A surface crowded with charge poses an awkward problem for an antibody. Glutamates, aspartates and lysines are already well served by water, so a binder has to replace the hydrogen bonds it displaces while finding what nonpolar surface it can. The site here is of that kind: a largely helical face of the Microbotryum protein BZ3500_MvSof-1268-A1-R1_Chr1-3g01718, perhaps shown as just one domain.

The target sequence is: MLMGSLDCLSHGLKLPATAQLVYCSGQIHSENGPGGTVVVQGSTADKTKMIIGNLEKVLKAGGSSLTQLVKVNIYITSFDFFGEMNEIYNELIPNPKPPRTCVCVKDLPFGAQIEIECTGWTED

The starting antibody Fv is: VH: QVQLQQSGAELAKPGASVNLSCKASGYTFTSHYLHWVKQRPGQGLEWIGYINTGKGYISYNQQFKDKATLTADKSSSTAYMQLSRLTYEDSSVYYCARKLKSSTGPPSPIDVWGTGTTVTVSS VL: DVLMTQIPLSLPVSLGDQASISCRSSQNLTLSEILKSLEWYLQKPGQSPKLLIYKISNRASGVPDRFSGSGSGTDFTLKISRVEAEDLGVYYCFQGLFTPYTFGSGTKLEIK

Residues are numbered sequentially along each chain, without an antibody numbering scheme. Every structure and every change in binding described here comes from a computer model's assessment of predicted interfaces, with nothing measured.

At the start, the heavy chain mainly faces target E84, E87, E91 and L92, while the light chain covers the stretch from S43 to K57. Each step mutates the incumbent, the best design so far, and is compared with it.

Q: What does heavy T104L do in CDR-H3?

A: It ranks worse. The threonine only grazes target P94, and with leucine the model cannot place the antibody reliably. So faint a contact does not explain the loss, though trading a β-branched residue for a longer, greasier one might unsettle the loop. Threonine stays.

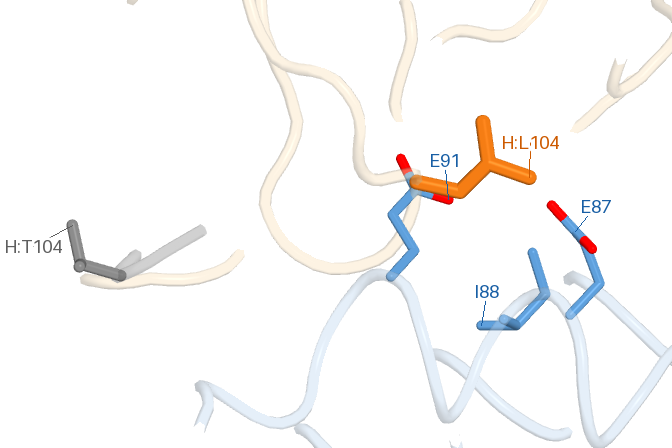
Heavy T104L, laid onto the incumbent's pose near target E87, I88 and E91, with the old side chain gray, the new one orange and target residues blue. Only one of the repeated predictions is pictured each time, with dashes for its possible hydrogen bonds; only those that persist from model to model count as bonds in the text.

Q: How does heavy Y57G fare in CDR-H2?

A: The mutation is predicted to be damaging. The tyrosine lies against target G83, E84 and E87, and the glycine variant has no dependable pose. Glycine removes the ring and loosens the backbone, and either could weaken this patch. The incumbent is unchanged.

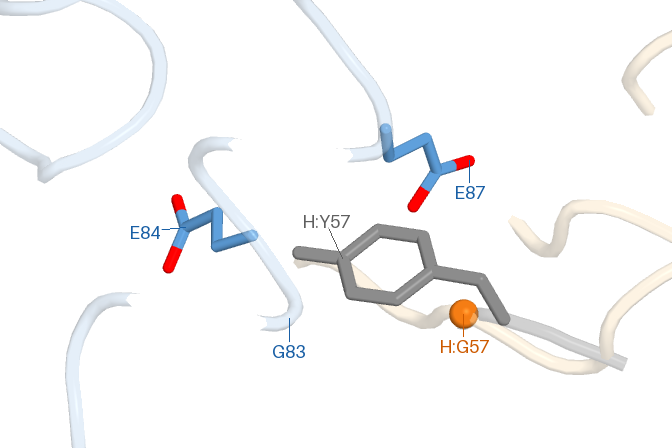
Heavy Y57G beside target G83, E84 and E87.

Q: What about heavy K55S, light L35F and light T99D together?

A: The combination ranks worse and is dropped. In the incumbent, heavy K55 forms a salt bridge with target D7, light L35 rests on target K49 and G53, and light T99 hydrogen-bonds to target S43 and D46. The variant's placement is uncertain. An aspartate facing D46 could be repelled, and phenylalanine could crowd the helix, but no single mutation can be blamed.

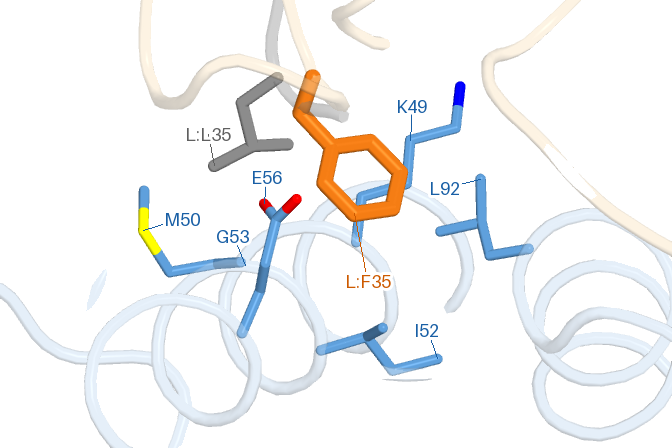
Light L35F, laid onto the incumbent's pose among target K49, M50, I52, G53, E56 and L92.

Q: What happens with light E33H in CDR-L1?

A: It ranks below the incumbent. The glutamate hydrogen-bonds to target E56 through its backbone, which histidine could in principle do too, yet no convincing complex emerges. The acidic side chain may matter because target K60 is nearby. Glutamate remains.

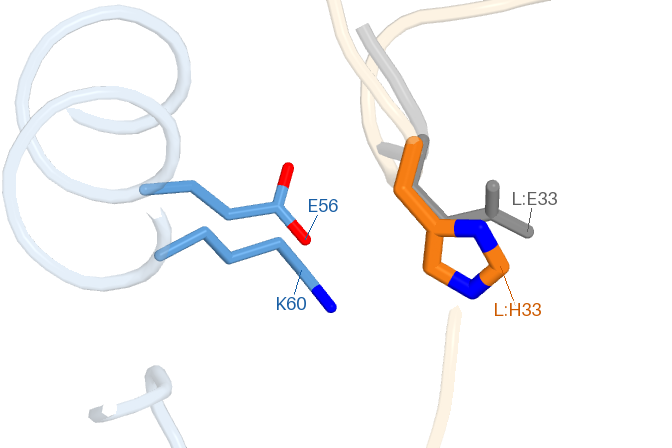
Light E33H with target E56 and K60.

Q: And light L35P, in the same loop?

A: Proline is predicted to be damaging here. The leucine covers target K49 and G53, whereas the variant fails to settle into a clear pose. Glycine leaves an open spot on a helix that a leucine can fill; proline has less reach and also constrains the loop. Leucine is retained.

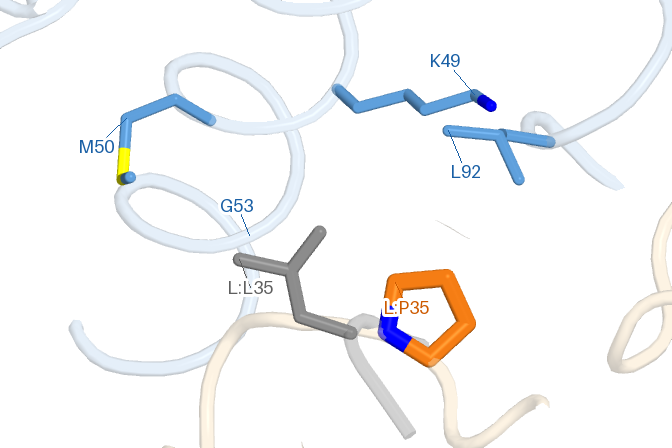
Light L35P, laid onto the incumbent's pose near target K49, M50, G53 and L92.

Q: What comes of light L31Y, also in CDR-L1?

A: This mutation is predicted to be advantageous. Leucine touches target M50 and makes a backbone hydrogen bond to target K57. Tyrosine keeps both, extends its packing to target E31, N54 and K57, and hydrogen-bonds to N54. Light F98 also gains contact with M50. A broad ring with a polar tip seems well suited to this mixed surface, and the variant becomes the incumbent.

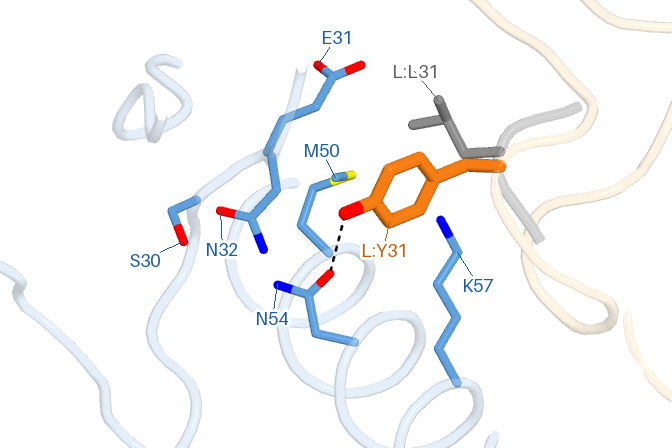
Light L31Y among target S30, E31, N32, M50, N54 and K57.

Q: How does heavy K99Q in CDR-H3 compare?

A: It is predicted to be tolerated, ranking about level. The lysine's salt bridge to target E91 gives way to a glancing contact from glutamine. The ion pair may earn little more than it costs to strip water from its charges. Without a gain, lysine stays.

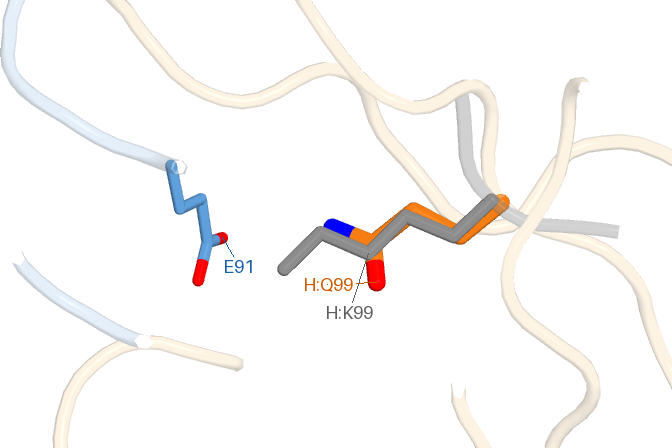
Heavy K99Q facing target E91.

Q: What is the effect of combining heavy S103Q, light T99P and light Y101F?

A: The variant ranks far worse and is discarded. Heavy S103 only brushes target N95, but in CDR-L3, light T99 hydrogen-bonds to target S43 and D46, and light Y101 to target K49. No trustworthy pose remains. Proline lacks both threonine's hydroxyl and its backbone NH, and phenylalanine lacks tyrosine's hydroxyl. Losing this polar network is a plausible cause, although the mutations cannot be judged separately.

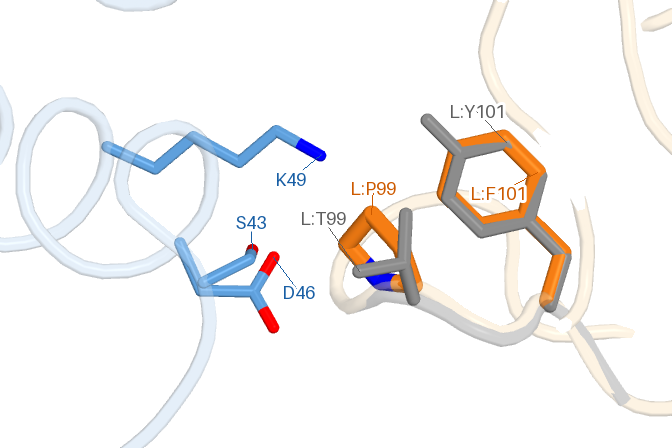
Light T99P and Y101F, laid onto the incumbent's pose by target S43, D46 and K49.

Q: Where does light F98W, in CDR-L3, leave the design?

A: It ranks better and takes over as incumbent. Phenylalanine lies against target D46 and M50, while tryptophan keeps only D46. Light I34 also loses its packing on target I52 and G53, and light L35 loses M50. The larger, more polar ring might suit the aspartate's surroundings, but the contacts do not account for the gain.

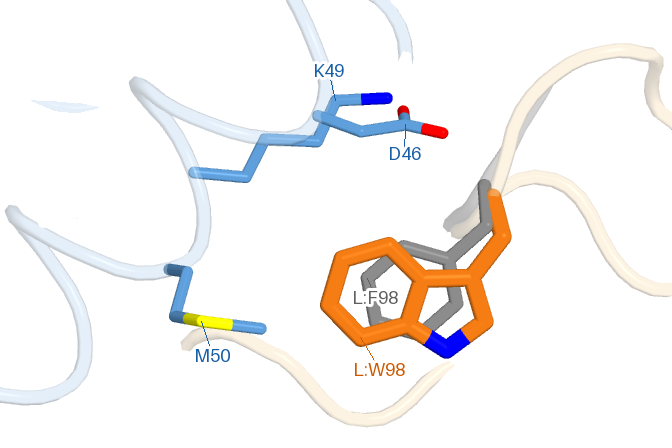
Light F98W near target D46, K49 and M50.

Q: What does heavy Y33H change in CDR-H1?

A: The ranking hardly moves. Tyrosine at this point only skims target E87 and E91, whereas histidine hydrogen-bonds to E87. Heavy P106 gains packing on target L92, but heavy S103 loses its hydrogen bonding to target N95, and heavy P107 slips off E91. Gains and losses may cancel, and the incumbent stands.

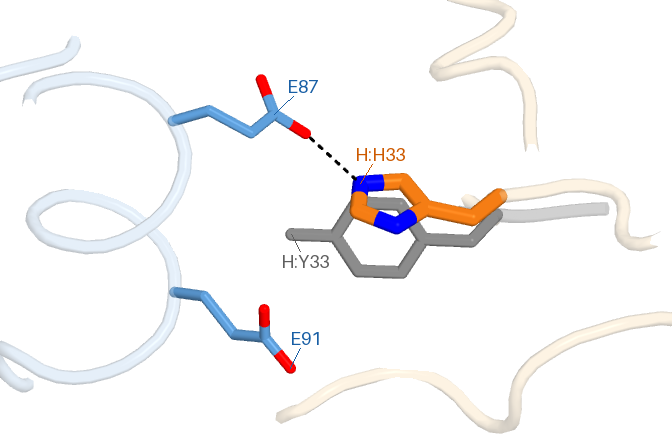
Heavy Y33H next to target E87 and E91.

Q: How does light Y31N turn out?

A: It is predicted to be damaging. Asparagine hydrogen-bonds to target K57 but gives up the tyrosine's packing on M50 and its bond to N54. New contacts from light I34 to target I52 and light W98 to target K49 apparently do not compensate. Tyrosine, which stays, has now outranked both a nonpolar and a small polar residue, suggesting that this position rewards packing and hydrogen bonding together.

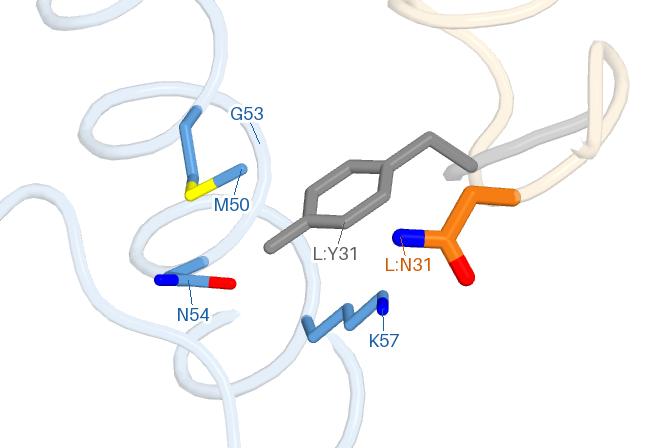
Light Y31N with target M50, G53, N54 and K57.

Q: What follows from light E33D?

A: Aspartate is predicted to be tolerated, with no clear change in rank. The glutamate in this incumbent makes only slight contact with target E56 and K60. Aspartate gains a salt bridge to K60 and a backbone hydrogen bond to E56, but brings its negative charge close to E56 too. Attraction and repulsion may offset each other, so glutamate is kept.

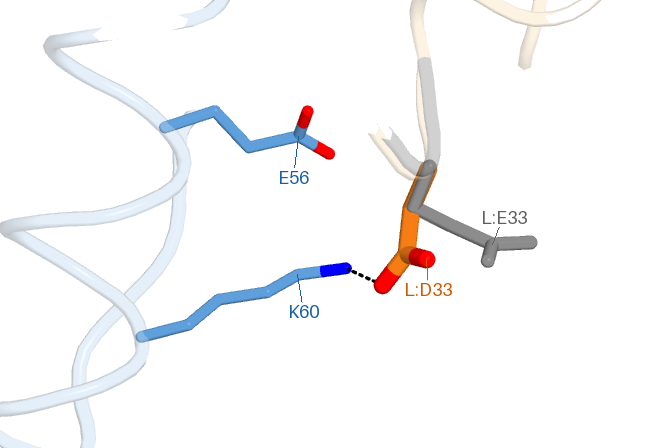
Light E33D alongside target E56 and K60.

Q: What about its neighbor, light I34T?

A: This step ranks better and is carried forward. Isoleucine packs against target E56, L66 and L92, with a backbone hydrogen bond to E56. Threonine gives up that packing, keeps the backbone bond and adds a side-chain bond to E56. Elsewhere, light Y31 gains packing on target N54, light S32 on target G53, and heavy Y33 on target E91. A small hydroxyl-bearing residue probably suits the carboxylate and may let the loop sit closer.

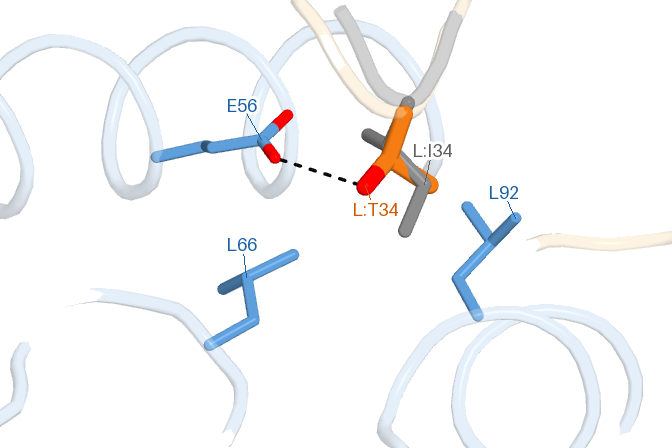
Light I34T near target E56, L66 and L92.

Q: How do heavy Y33H, K55S and P107L perform as a set?

A: Together they are predicted to be advantageous, and all join the incumbent. Heavy 33 goes from packing on target E91 to lightly touching E87 and E91. Heavy 55 exchanges its salt bridge with target D7 for a hydrogen bond to E87. Heavy 107 still rests on target L92 and adds a backbone hydrogen bond to E91, perhaps because leucine has the NH that proline lacks. Heavy P106 also reaches L92, while heavy S103 loses its backbone bond to target N95.

The credit cannot be divided. Y33H alone was neutral in an earlier incumbent, and K55S previously appeared in a losing combination, which shows how little a group's result says about each member.

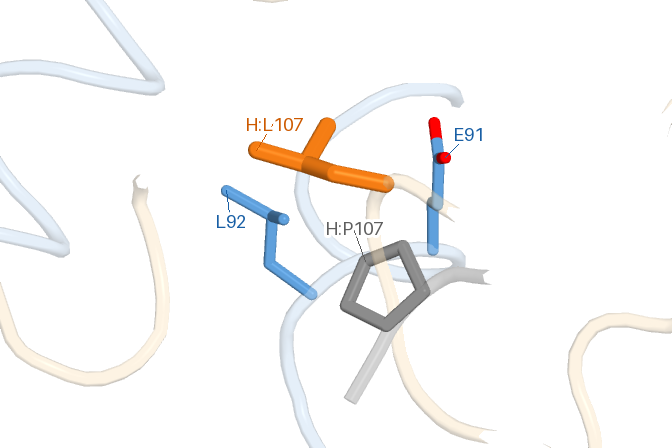
Heavy P107L against target E91 and L92.

Q: What does light S32Q do in CDR-L1?

A: It ranks worse. Both side chains lie against target G53 and K57, but glutamine loses serine's hydrogen bond to target E56. Light Y31 also loses its packing and backbone bond with K57, although light T34 gains packing on target E56 and L66. The longer side chain probably shifts the loop on the helix. Serine stays.

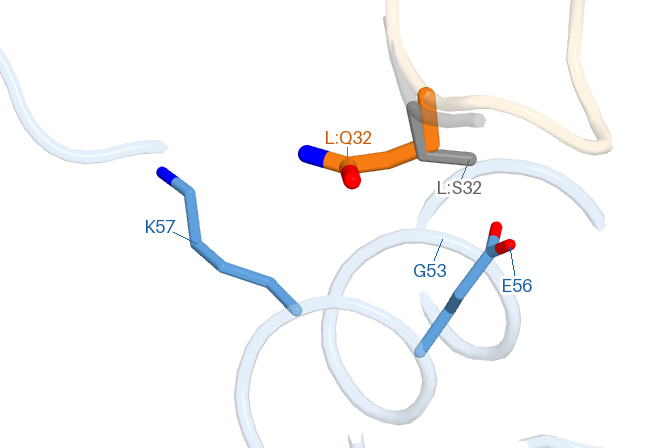
Light S32Q beside target G53, E56 and K57.

The best design overall carries light L31Y, I34T and F98W with heavy Y33H, K55S and P107L. It ranks far better than the start, and the model is confident in its predicted interface.

Its sequence is: VH: QVQLQQSGAELAKPGASVNLSCKASGYTFTSHHLHWVKQRPGQGLEWIGYINTGSGYISYNQQFKDKATLTADKSSSTAYMQLSRLTYEDSSVYYCARKLKSSTGPLSPIDVWGTGTTVTVSS VL: DVLMTQIPLSLPVSLGDQASISCRSSQNLTYSETLKSLEWYLQKPGQSPKLLIYKISNRASGVPDRFSGSGSGTDFTLKISRVEAEDLGVYYCFQGLWTPYTFGSGTKLEIK

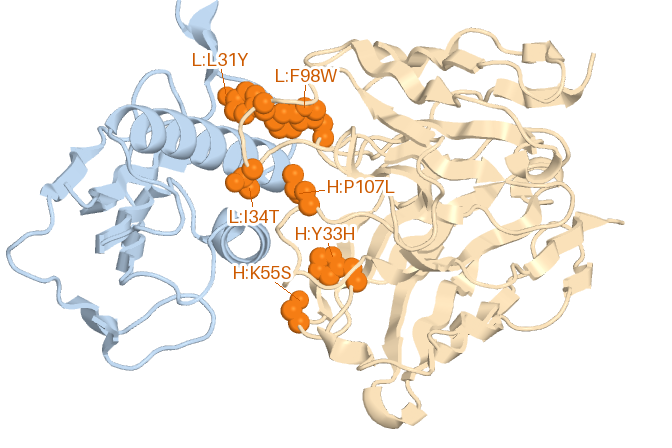
The whole final complex, with the target pale blue, the binder pale orange and side chains that differ from the start as orange spheres.

For this target, the predictions favor close packing combined with neutral hydrogen-bonding groups. In CDR-L1, that means tyrosine at light 31 across target M50, N54 and K57, small hydroxyl residues at light 32 and 34 for target E56, an acid at light 33 near target K60, and leucine at light 35 over target G53. In CDR-L3, tryptophan is preferred at light 98, for unclear reasons. Light T99 and Y101 hydrogen-bond to target S43, D46 and K49 and look worth preserving, though they were only changed in groups.

On the heavy side, the favored design keeps the Y57 ring against target E84 and E87, offers N52 and S55 as hydrogen-bond partners for E87, and covers target L92 with P106 and L107. Salt bridges appear less decisive, since removing the one at heavy 99 changes little.

The predictions argue against removing the rings at heavy 57 or light 31, and against glutamine at light 32, histidine at light 33, proline at light 35 or leucine at heavy 104.